# Editing an antibody against a Meloidogyne CMP/dCMP-type deaminase domain

The target is a CMP/dCMP-type deaminase domain-containing protein from Meloidogyne.

Target sequence: MTSDLLFINESFRLAQKAYDLQEVPVGCVFVFDGLIIGRGHNEVNKTKNPTRHAEFVAIDQANDWCCENGKDFQEVMEQTTVYVSLEPCIMCSSALYQLKIKRLLFGAKNLRFGGI

Starting antibody Fv, numbered sequentially along each chain: VH: EVQLQQSGPELVQPGASVKISCKTSGYSLTSNGLHWVKQSHGKSLEWIGGIFPELDLISYKQSFKDKATLTVDKSSSTAYMELNSLTSEDSAVYYCATWNRDYWGQGTLVTVSA VL: DILLTQSPAILSVSPGERVSFSCRASQSVTDFLHWFQQRINGSPRLLIEYATNLKSGIPSRFSGSGSGTDFTLTINSVESEDIADYYCQQSRRLPLTFGSGTKLEIK

The predicted pose of the binder on its target:
């Protein structure tokens, strides 16, 4: 899994960016066919929307990427690996499960809100 | 704040091995990755590989897979790169750097003399 | 491997002039392109990340532009402390790769 190194570290870079913006330090990337098709960090405080976790921000970008590239979103998700700096919460874990993503890699356990 | 302190210069003979250290402070090797980069005199930078210790992830550029070995000692917050079977082409300055590219070690000069 | 081609190899300018450094990728790196400065006997120093984002502590005379395959680093008024080699680096795919560099000289 030579590319896992690149992508897990990008999720941590995004987490640092969230921290610098006074958000919970969570970052997430969606990778399809070796390409980052979605990335996000936590935006709950910025948007005042409790559903704007890094994972949902990245999902929105991946959906936009699929539209822009003429790809079927569900088919792409089934071939997508998700990297996240912290174990997804229950809400995010359920979303990833329903999307039938290929694989999930996370950097740390989420002791308070983990869904894994 | 973040500092990467590398071990000192090495003068070695062909065929030997060398192990370069990179001690980090203000940067946790438990939850962060590190890269190693080679720079031959008068030449560009060449990525050797990187390590993310928390997940036991290591990646090498193909040309370095049999040349370099990356390890980390989390208890001392020190990363290591071992170069084996040295030749004159391995003479270079070697850098460690943080994944976010913000911090670099001072470099370690390795000179392989015939 | 993604090849980064920097041109020219040497830029020779007078103090106060505007200078631009070019970096071209062999395939799209989107915005995953970063610029470094390396002074003589120094370590690389990150100037610009993700094509356009000036790092904290870097003088505002530096800026970056471009996306995809064509990228530019600009110094809008060169100072003597800017004498250095400048490298681009991509982080879109492993292995990470660097350009061959552009040396900035002051006449």
């Amino acid at each position: 899994m030579t590319s896992d190194l690149l992508f897990i570290n990008e999720s941590f870079r995004l987490a640092q960016k969230a921290y610098d913006l006074q958000e919970v330090p969570v970052g997430c990337v969606f990778v399809f066919d070796g390409l980052i098709i979605g990335r996000g960090h936590n935006e709950v405080n910025k948007t005042k929307n409790p559903t704007r976790h890094a994972e949902f921000v990245a999902i929105d970008q991946a959906n936009d990427w699929c539209c822009e590239n003429g790809k079927d979103f569900q088919e792409v998700m089934e071939q997508t690996t998700v990297y996240v700096s912290l174990e997804p919460c229950i809400m995010c874990s359920s979303a990833l499960y329903q999307l039938k993503i290929k694989r999930l890699l996370f950097g740390a356990k989420n002791l308070r809100f983990g869904g894994i | 704040e973040v500092q990467l302190q590398q071990s000192g210069p090495e003068l070695v003979q062909p065929g030997a091995s060398v192990k370069i250290s990179c001690k980090t402070s203000g940067y946790s090797l438990t939850s962060n990755g590190l890269h190693w980069v080679k720079q031959s005199h008068g030449k560009s930078l060449e990525w050797i590989g990187g390590i993310f210790p928390e997940l036991d992830l290591i990646s090498y550029k193909q040309s370095f897979k049999d040349k370099a070995t990356l390890t980390v000692d989390k208890s001392s917050s020190t990363a290591y790169m071992e170069l084996n079977s040295l030749t004159s082409e391995d003479s270079a300055v070697y850098y460690c750097a943080t994944w976010n590219r913000d911090y670099w070690g001072q470099g370690t000069l390795v000179t392989v003399s015939a | 491997d993604i090849l980064l081609t920097q041109s020219p190899a040497i830029l020779s300018v007078s103090p106060g002039e505007r200078v631009s450094f070019s970096c071209r990728a062999s395939q799209s790196v989107t915005d995953f392109l970063h610029w470094f400065q390396q002074r003589i006997n120094g370590s690389p120093r990150l100037l610009i990340e993700y094509a356009t984002n000036l790092k904290s502590g870097i003088p505002s005379r530096f800026s970056g532009s471009g996306s995809g395959t064509d990228f530019t680093l600009t110094i809008n008024s060169v100072e003597s402390e800017d004498i250095a080699d400048y490298y681009c680096q991509q982080s879109r795919r492993l292995p990470l790769t660097f350009g061959s560099g552009t040396k900035l000289e002051i006449k």

All structures and changes in binding here come from computation, not from measurement.

## 1. What does heavy E54L do in CDR-H2?

Prediction: Binding is unchanged. The glutamate only grazes G107, in a target loop. Leucine rests against that residue more fully, and neighboring heavy L55 now reaches it too. A glycine offers little surface to bury, which may be why the closer contact brings no benefit. The starting sequence remains the working design.

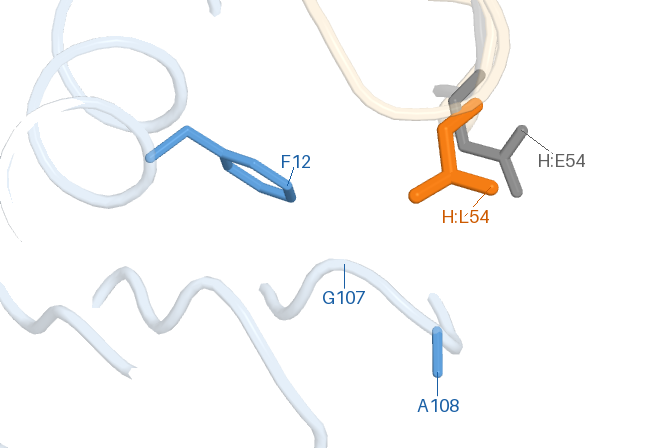
Heavy E54L near target F12, G107 and A108, with the old side chain gray, the new one orange and target residues blue. Dashes in these pictures mark polar contacts in a single prediction; the text counts only contacts that most of the models share.

## 2. How does light S91N fare in CDR-L3?

Prediction: The variant ranks level with the working design. Serine is just within reach of L6 on the target's N-terminal helix, and the larger asparagine makes fuller contact. A polar amide is a poor partner for leucine, however, so the extra contact is probably worth little. Serine stays.

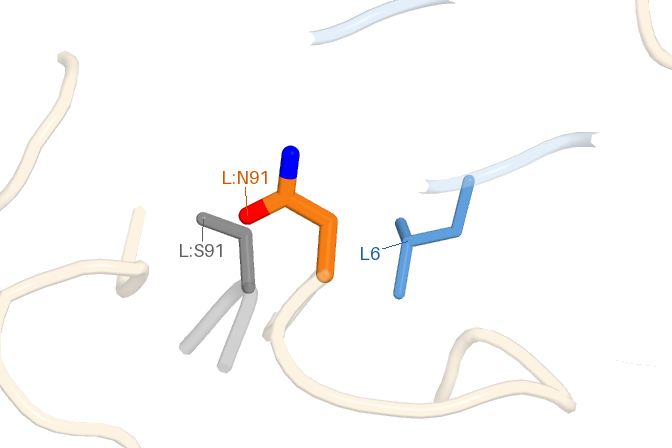
Light S91N beside target L6.

## 3. What follows from heavy S59L in CDR-H2?

Prediction: The variant ranks far worse. Serine sits against target T2 and L5, at the start of the helix. With leucine there, the complex cannot be modelled reliably, so there are no new contacts to interpret. Leucine might seem a natural partner for L5, but the site may simply be too tight for it. The edit is dropped.

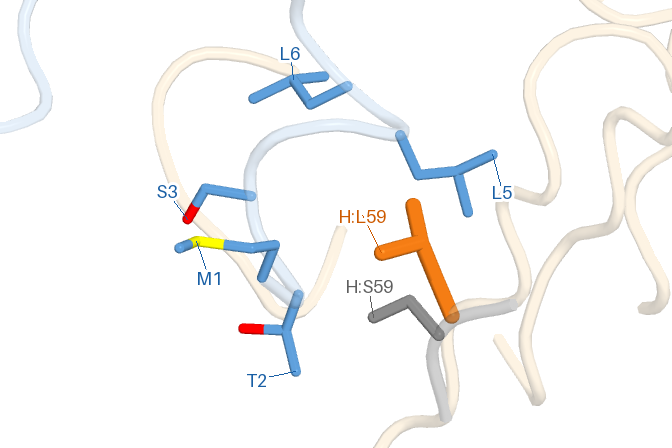
Heavy S59L, laid onto the earlier design's pose, with target T2, S3, L5 and L6.

## 4. How does light F32I in CDR-L1 affect binding?

Prediction: Binding is essentially unchanged. The phenylalanine ring lies against target E10, I36 and R39, spanning the helix and a neighboring strand. Isoleucine only brushes R39, and light D31 loses its salt bridge to that arginine. These losses cost surprisingly little, suggesting that neither the ring nor the salt bridge contributes much. The working design keeps phenylalanine.

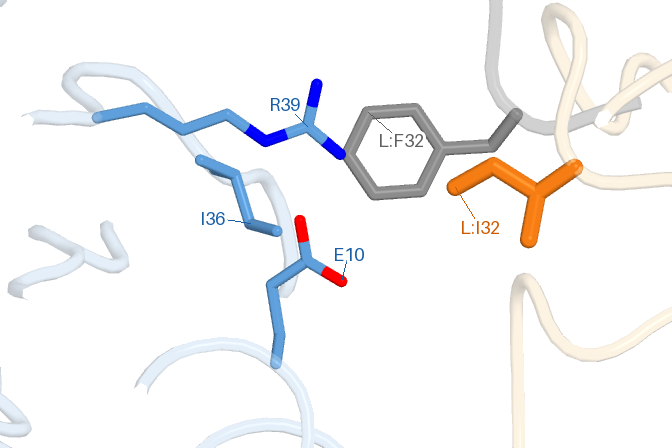
Light F32I with target E10, I36 and R39.

## 5. Where does heavy S59N rank?

Prediction: It is far inferior by the score. Serine's fit against target T2 and L5 again gives way to a complex with no dependable arrangement. Asparagine is polar and leucine is nonpolar, but both are larger than serine, so limited room is the simplest inference from the two results. Serine is retained.

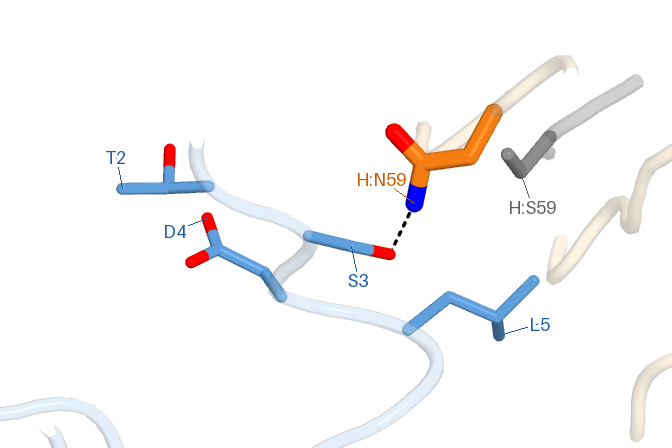
Heavy S59N near target T2, S3, D4 and L5.

## 6. What happens with light Y50R in CDR-L2?

Prediction: Binding is greatly reduced. Tyrosine lies against target E10 and R13 and hydrogen-bonds to both, whereas the arginine variant has no trustworthy placement on the target. Arginine could in principle pair with E10, but it also brings positive charge toward R13 and R39. Repulsion is a plausible cause, and the edit is discarded.

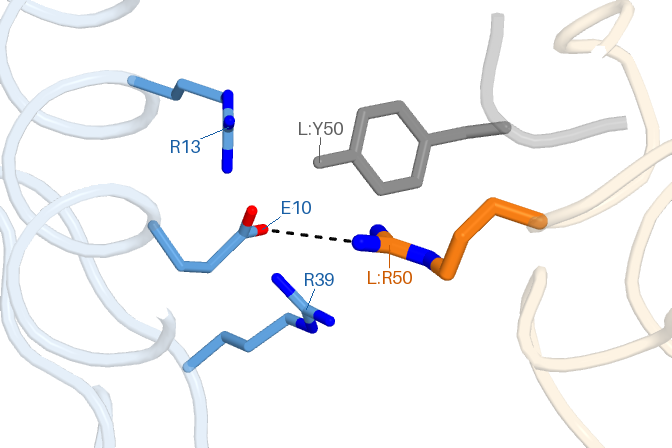
Light Y50R with target E10, R13 and R39.

## 7. What does light F32Y do in CDR-L1?

Prediction: The variant ranks better. Phenylalanine offers only a nonpolar ring to target E10, I36 and R39. Tyrosine gives up the I36 contact but stays against E10 and R39 and hydrogen-bonds to both.

A hydroxyl can both donate and accept hydrogen bonds, which suits an acid and a base lying side by side. Since isoleucine and phenylalanine rank alike here, the gain probably comes from these polar bonds. Light F32Y joins the working design.

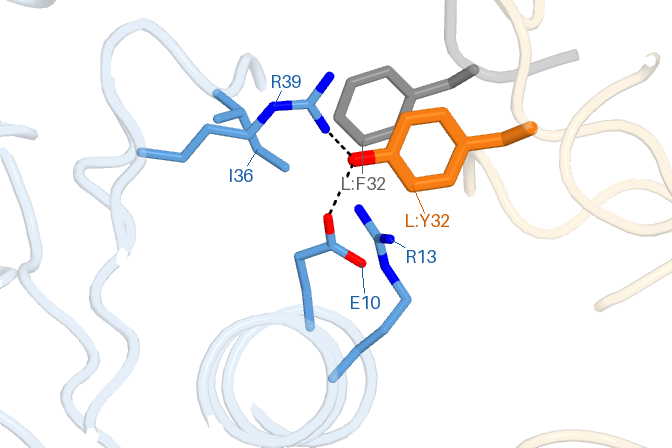
Light F32Y among target E10, R13, I36 and R39.

## 8. How does heavy G50D fare in CDR-H2?

Prediction: It ranks far below the working design. Glycine makes only glancing contact with target L5, and with aspartate no convincing complex emerges. The edit adds both bulk and charge next to a hydrophobic residue, where a carboxylate would probably shed water without finding a partner. Glycine stays.

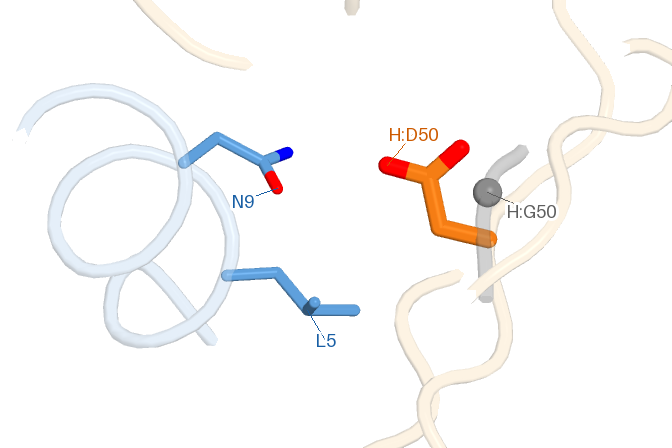
Heavy G50D near target L5 and N9.

## 9. What follows from heavy F52W in CDR-H2?

Prediction: Binding is reduced. Phenylalanine lies along the target helix at I8, N9 and F12. Tryptophan keeps all three contacts and adds L5, while light R92 loses a hydrogen bond to the backbone of target G34. The larger ring may nudge the antibody out of its preferred position, although the contacts alone do not establish that. The edit is left behind.

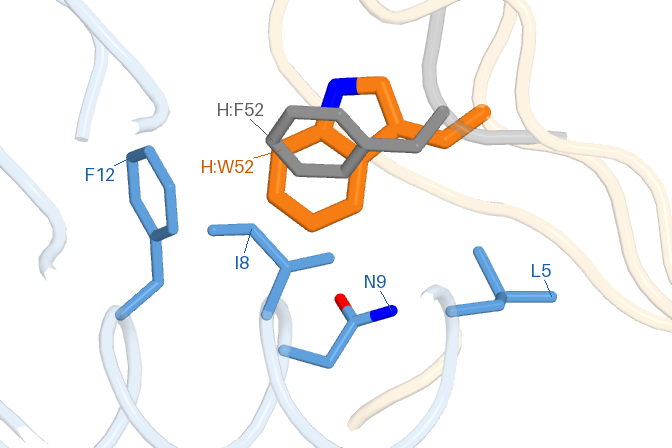
Heavy F52W against target L5, I8, N9 and F12.

## 10. How does light L94I in CDR-L3 affect binding?

Prediction: The variant is inferior by the score. Both leucine and isoleucine rest against target L6, so the contacts do not explain the difference. Isoleucine branches closer to the backbone, and that shape may fit less comfortably despite the same size and similar hydrophobicity. The working design keeps leucine.

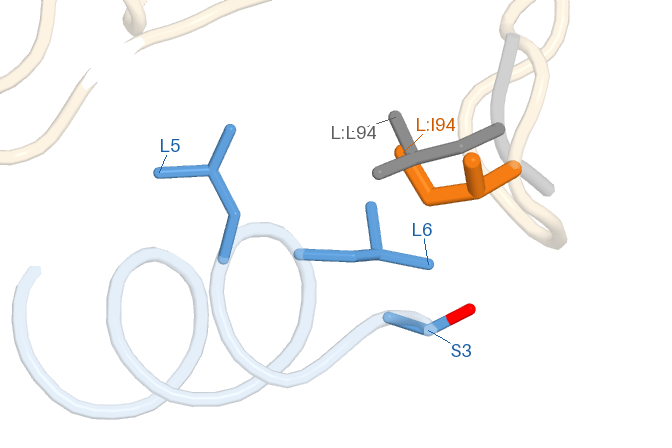
Light L94I near target S3, L5 and L6.

## 11. Where does light Y50L rank?

Prediction: It ranks about the same. In the working design, which now carries light Y32, light Y50 lies against target R13 and hydrogen-bonds to it, but no longer engages E10. Leucine loses the bond and scarcely reaches R13. That contact therefore appears dispensable, and the earlier arginine result more likely reflects what arginine introduces than what tyrosine provides. Tyrosine stays.

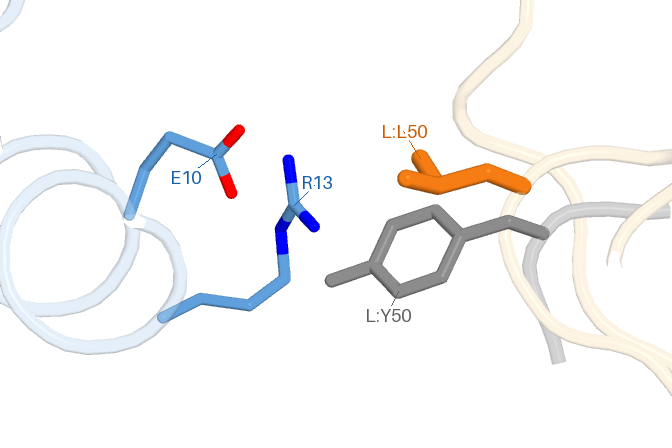
Light Y50L beside target E10 and R13.

## 12. What happens with light Y50F?

Prediction: Binding is unchanged. Phenylalanine preserves the ring's contact with target R13 and removes only the hydrogen bond. This isolates the hydroxyl, which seems to add little here, in contrast to the one at light position 32. A hydrogen bond may gain almost nothing if water can satisfy the same groups equally well. The edit is not adopted.

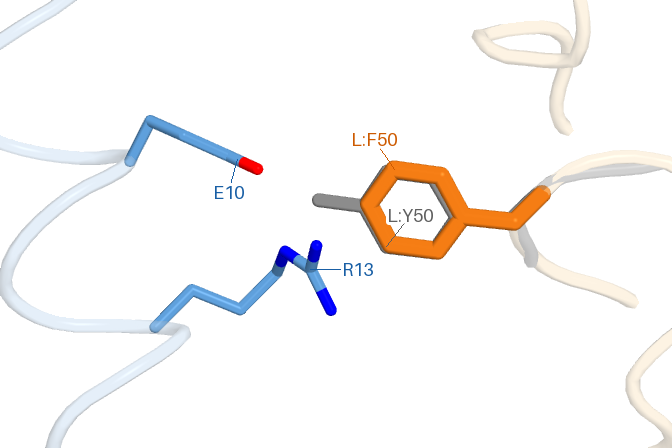
Light Y50F beside target E10 and R13.

## 13. What does light L96E do in CDR-L3?

Prediction: Binding is sharply reduced. Leucine makes only slight contact with target L6, yet replacing it with glutamate leaves the docking too uncertain to interpret. The likely problem is a charge in hydrophobic surroundings. This position also commonly lies where the heavy and light domains meet, so the binding site itself may be disturbed. Leucine is retained.

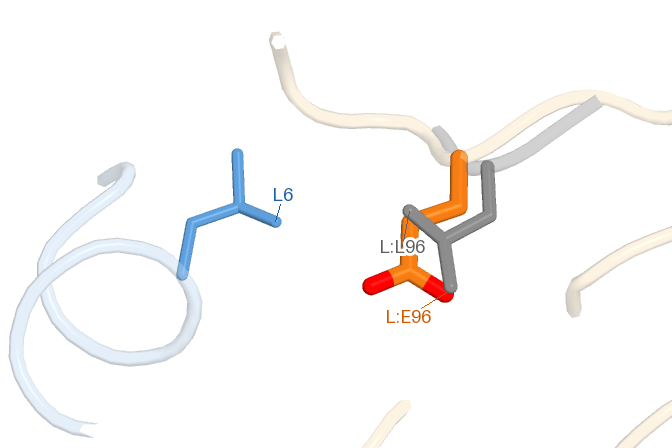
Light L96E near target L6.

## 14. How does heavy G50R fare?

Prediction: The variant ranks far worse. Where glycine just meets target L5, arginine yields no credible model of the complex. Both a negative and a positive side chain have now given this result, so the sign of the charge is unlikely to be the issue. The site probably lacks room, cannot bury a charge, or both. Glycine stays.

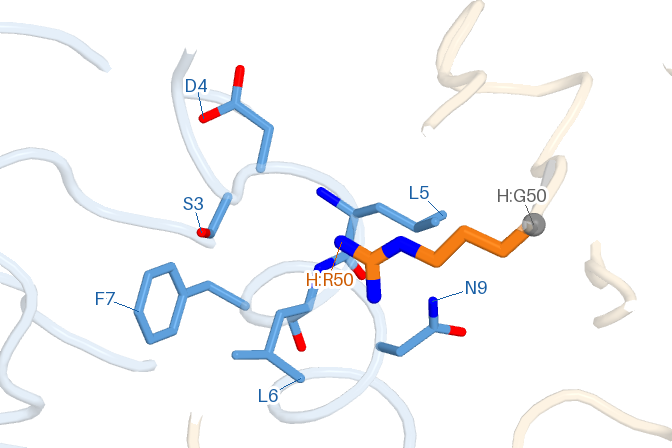
Heavy G50R, laid onto the earlier design's pose, with target residues S3 through F7 and N9.

## 15. What follows from heavy G33A in CDR-H1?

Prediction: Binding is improved. Glycine lightly touches target N9, and alanine extends that light contact to L5. Heavy F52 also comes to rest against L5, while light R92 loses its hydrogen bond to the backbone of target G34.

The added methyl may fill a small gap beside the helix or steady the loop by restricting its backbone. The same R92 bond disappears with heavy F52W, which ranks worse, so its loss does not decide the outcome. Heavy G33A is carried forward.

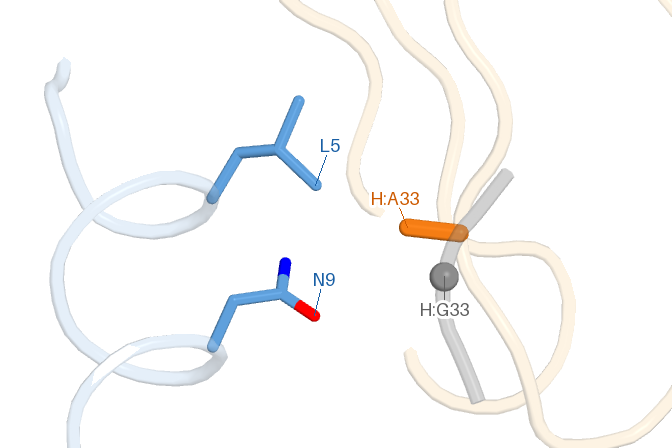
Heavy G33A near target L5 and N9.

## 16. How does heavy F52L affect binding?

Prediction: The variant is superior by the score. Phenylalanine contacts target L5, I8, N9 and F12, while leucine keeps only F12. Elsewhere, heavy E54 gains a salt bridge with target R112 and a hydrogen bond to the backbone of A108, and light L94 loses contact with target S3.

The smaller side chain plausibly lets CDR-H2 settle toward the target loop, trading helix contact for polar bonds. That reading also fits the poorer result with bulky tryptophan. Heavy F52L enters the working design.

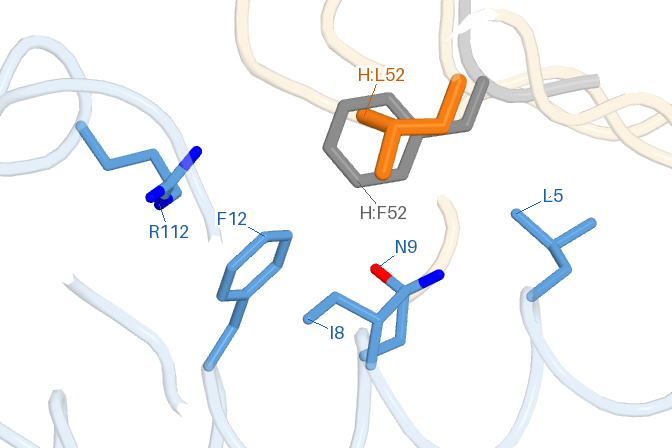
Heavy F52L with target L5, I8, N9, F12 and R112.

## 17. Where does light Y50F rank alongside heavy A33 and L52?

Prediction: It again ranks even with the working design. The ring still lies against target R13, and the hydrogen bond is lost as before. The two heavy-chain edits do not appear to make this hydroxyl any more important. Tyrosine remains.

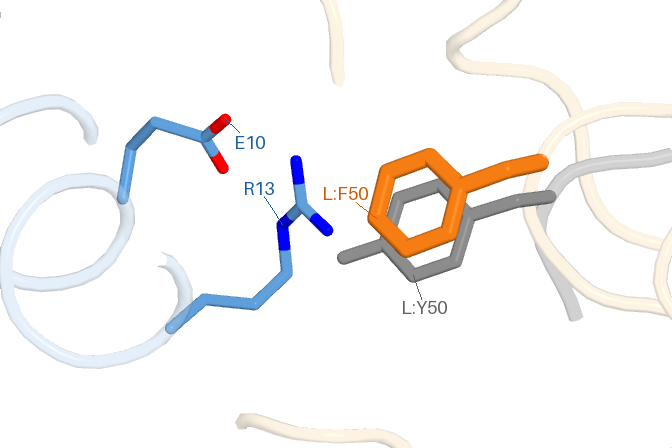
Light Y50F with target E10 and R13.

## The resulting design

The best design overall carries heavy G33A + heavy F52L + light F32Y. It ranks far better than the starting antibody, and its predicted interface is moderately confident.

Final sequence: VH: EVQLQQSGPELVQPGASVKISCKTSGYSLTSNALHWVKQSHGKSLEWIGGILPELDLISYKQSFKDKATLTVDKSSSTAYMELNSLTSEDSAVYYCATWNRDYWGQGTLVTVSA VL: DILLTQSPAILSVSPGERVSFSCRASQSVTDYLHWFQQRINGSPRLLIEYATNLKSGIPSRFSGSGSGTDFTLTINSVESEDIADYYCQQSRRLPLTFGSGTKLEIK

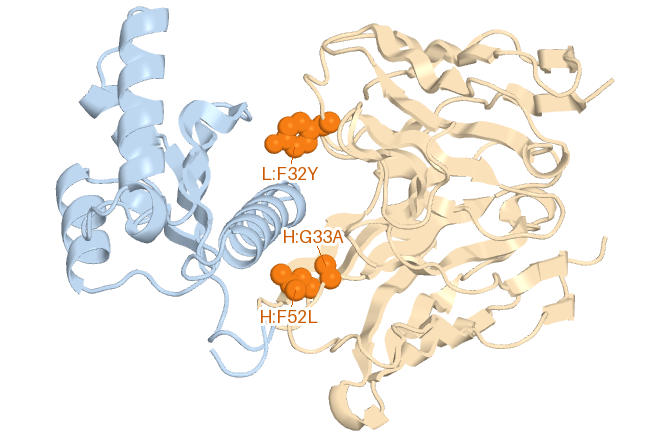
The whole final complex, with the target pale blue, the antibody pale orange and side chains that differ from the start shown as orange spheres.

## What does this target want from a binder?

The predictions favor closely fitted, largely nonpolar coverage of the target's N-terminal helix. Heavy W99 meets L5, L6 and N9, heavy L57 meets D4 and L5, and light L94 meets L6. Heavy L55 spans I8 and L105 through G107. W99, L57 and L55 are never varied, so their importance is inferred from contacts alone.

Near that helix, modest size is favored: alanine at heavy 33, glycine at heavy 50, leucine against target F12 at heavy 52, and serine at heavy 59, where it hydrogen-bonds to the backbone of target T2.

On either side, the predictions favor matched polar groups. Light Y32 bridges target E10 and R39. Heavy E54, though replaceable at the start, ends up bonding to target R112 and the backbone of A108, and the backbone of heavy S31 also bonds to R112. Light position 50, facing target R13, accepts tyrosine, phenylalanine or leucine.

The changes to avoid, by these predictions, are charged residues at heavy 50, glutamate at light 96, arginine at light 50, larger side chains at heavy 59, tryptophan at heavy 52 and isoleucine at light 94. Fit and chemical match appear to matter more than simply touching more of the target.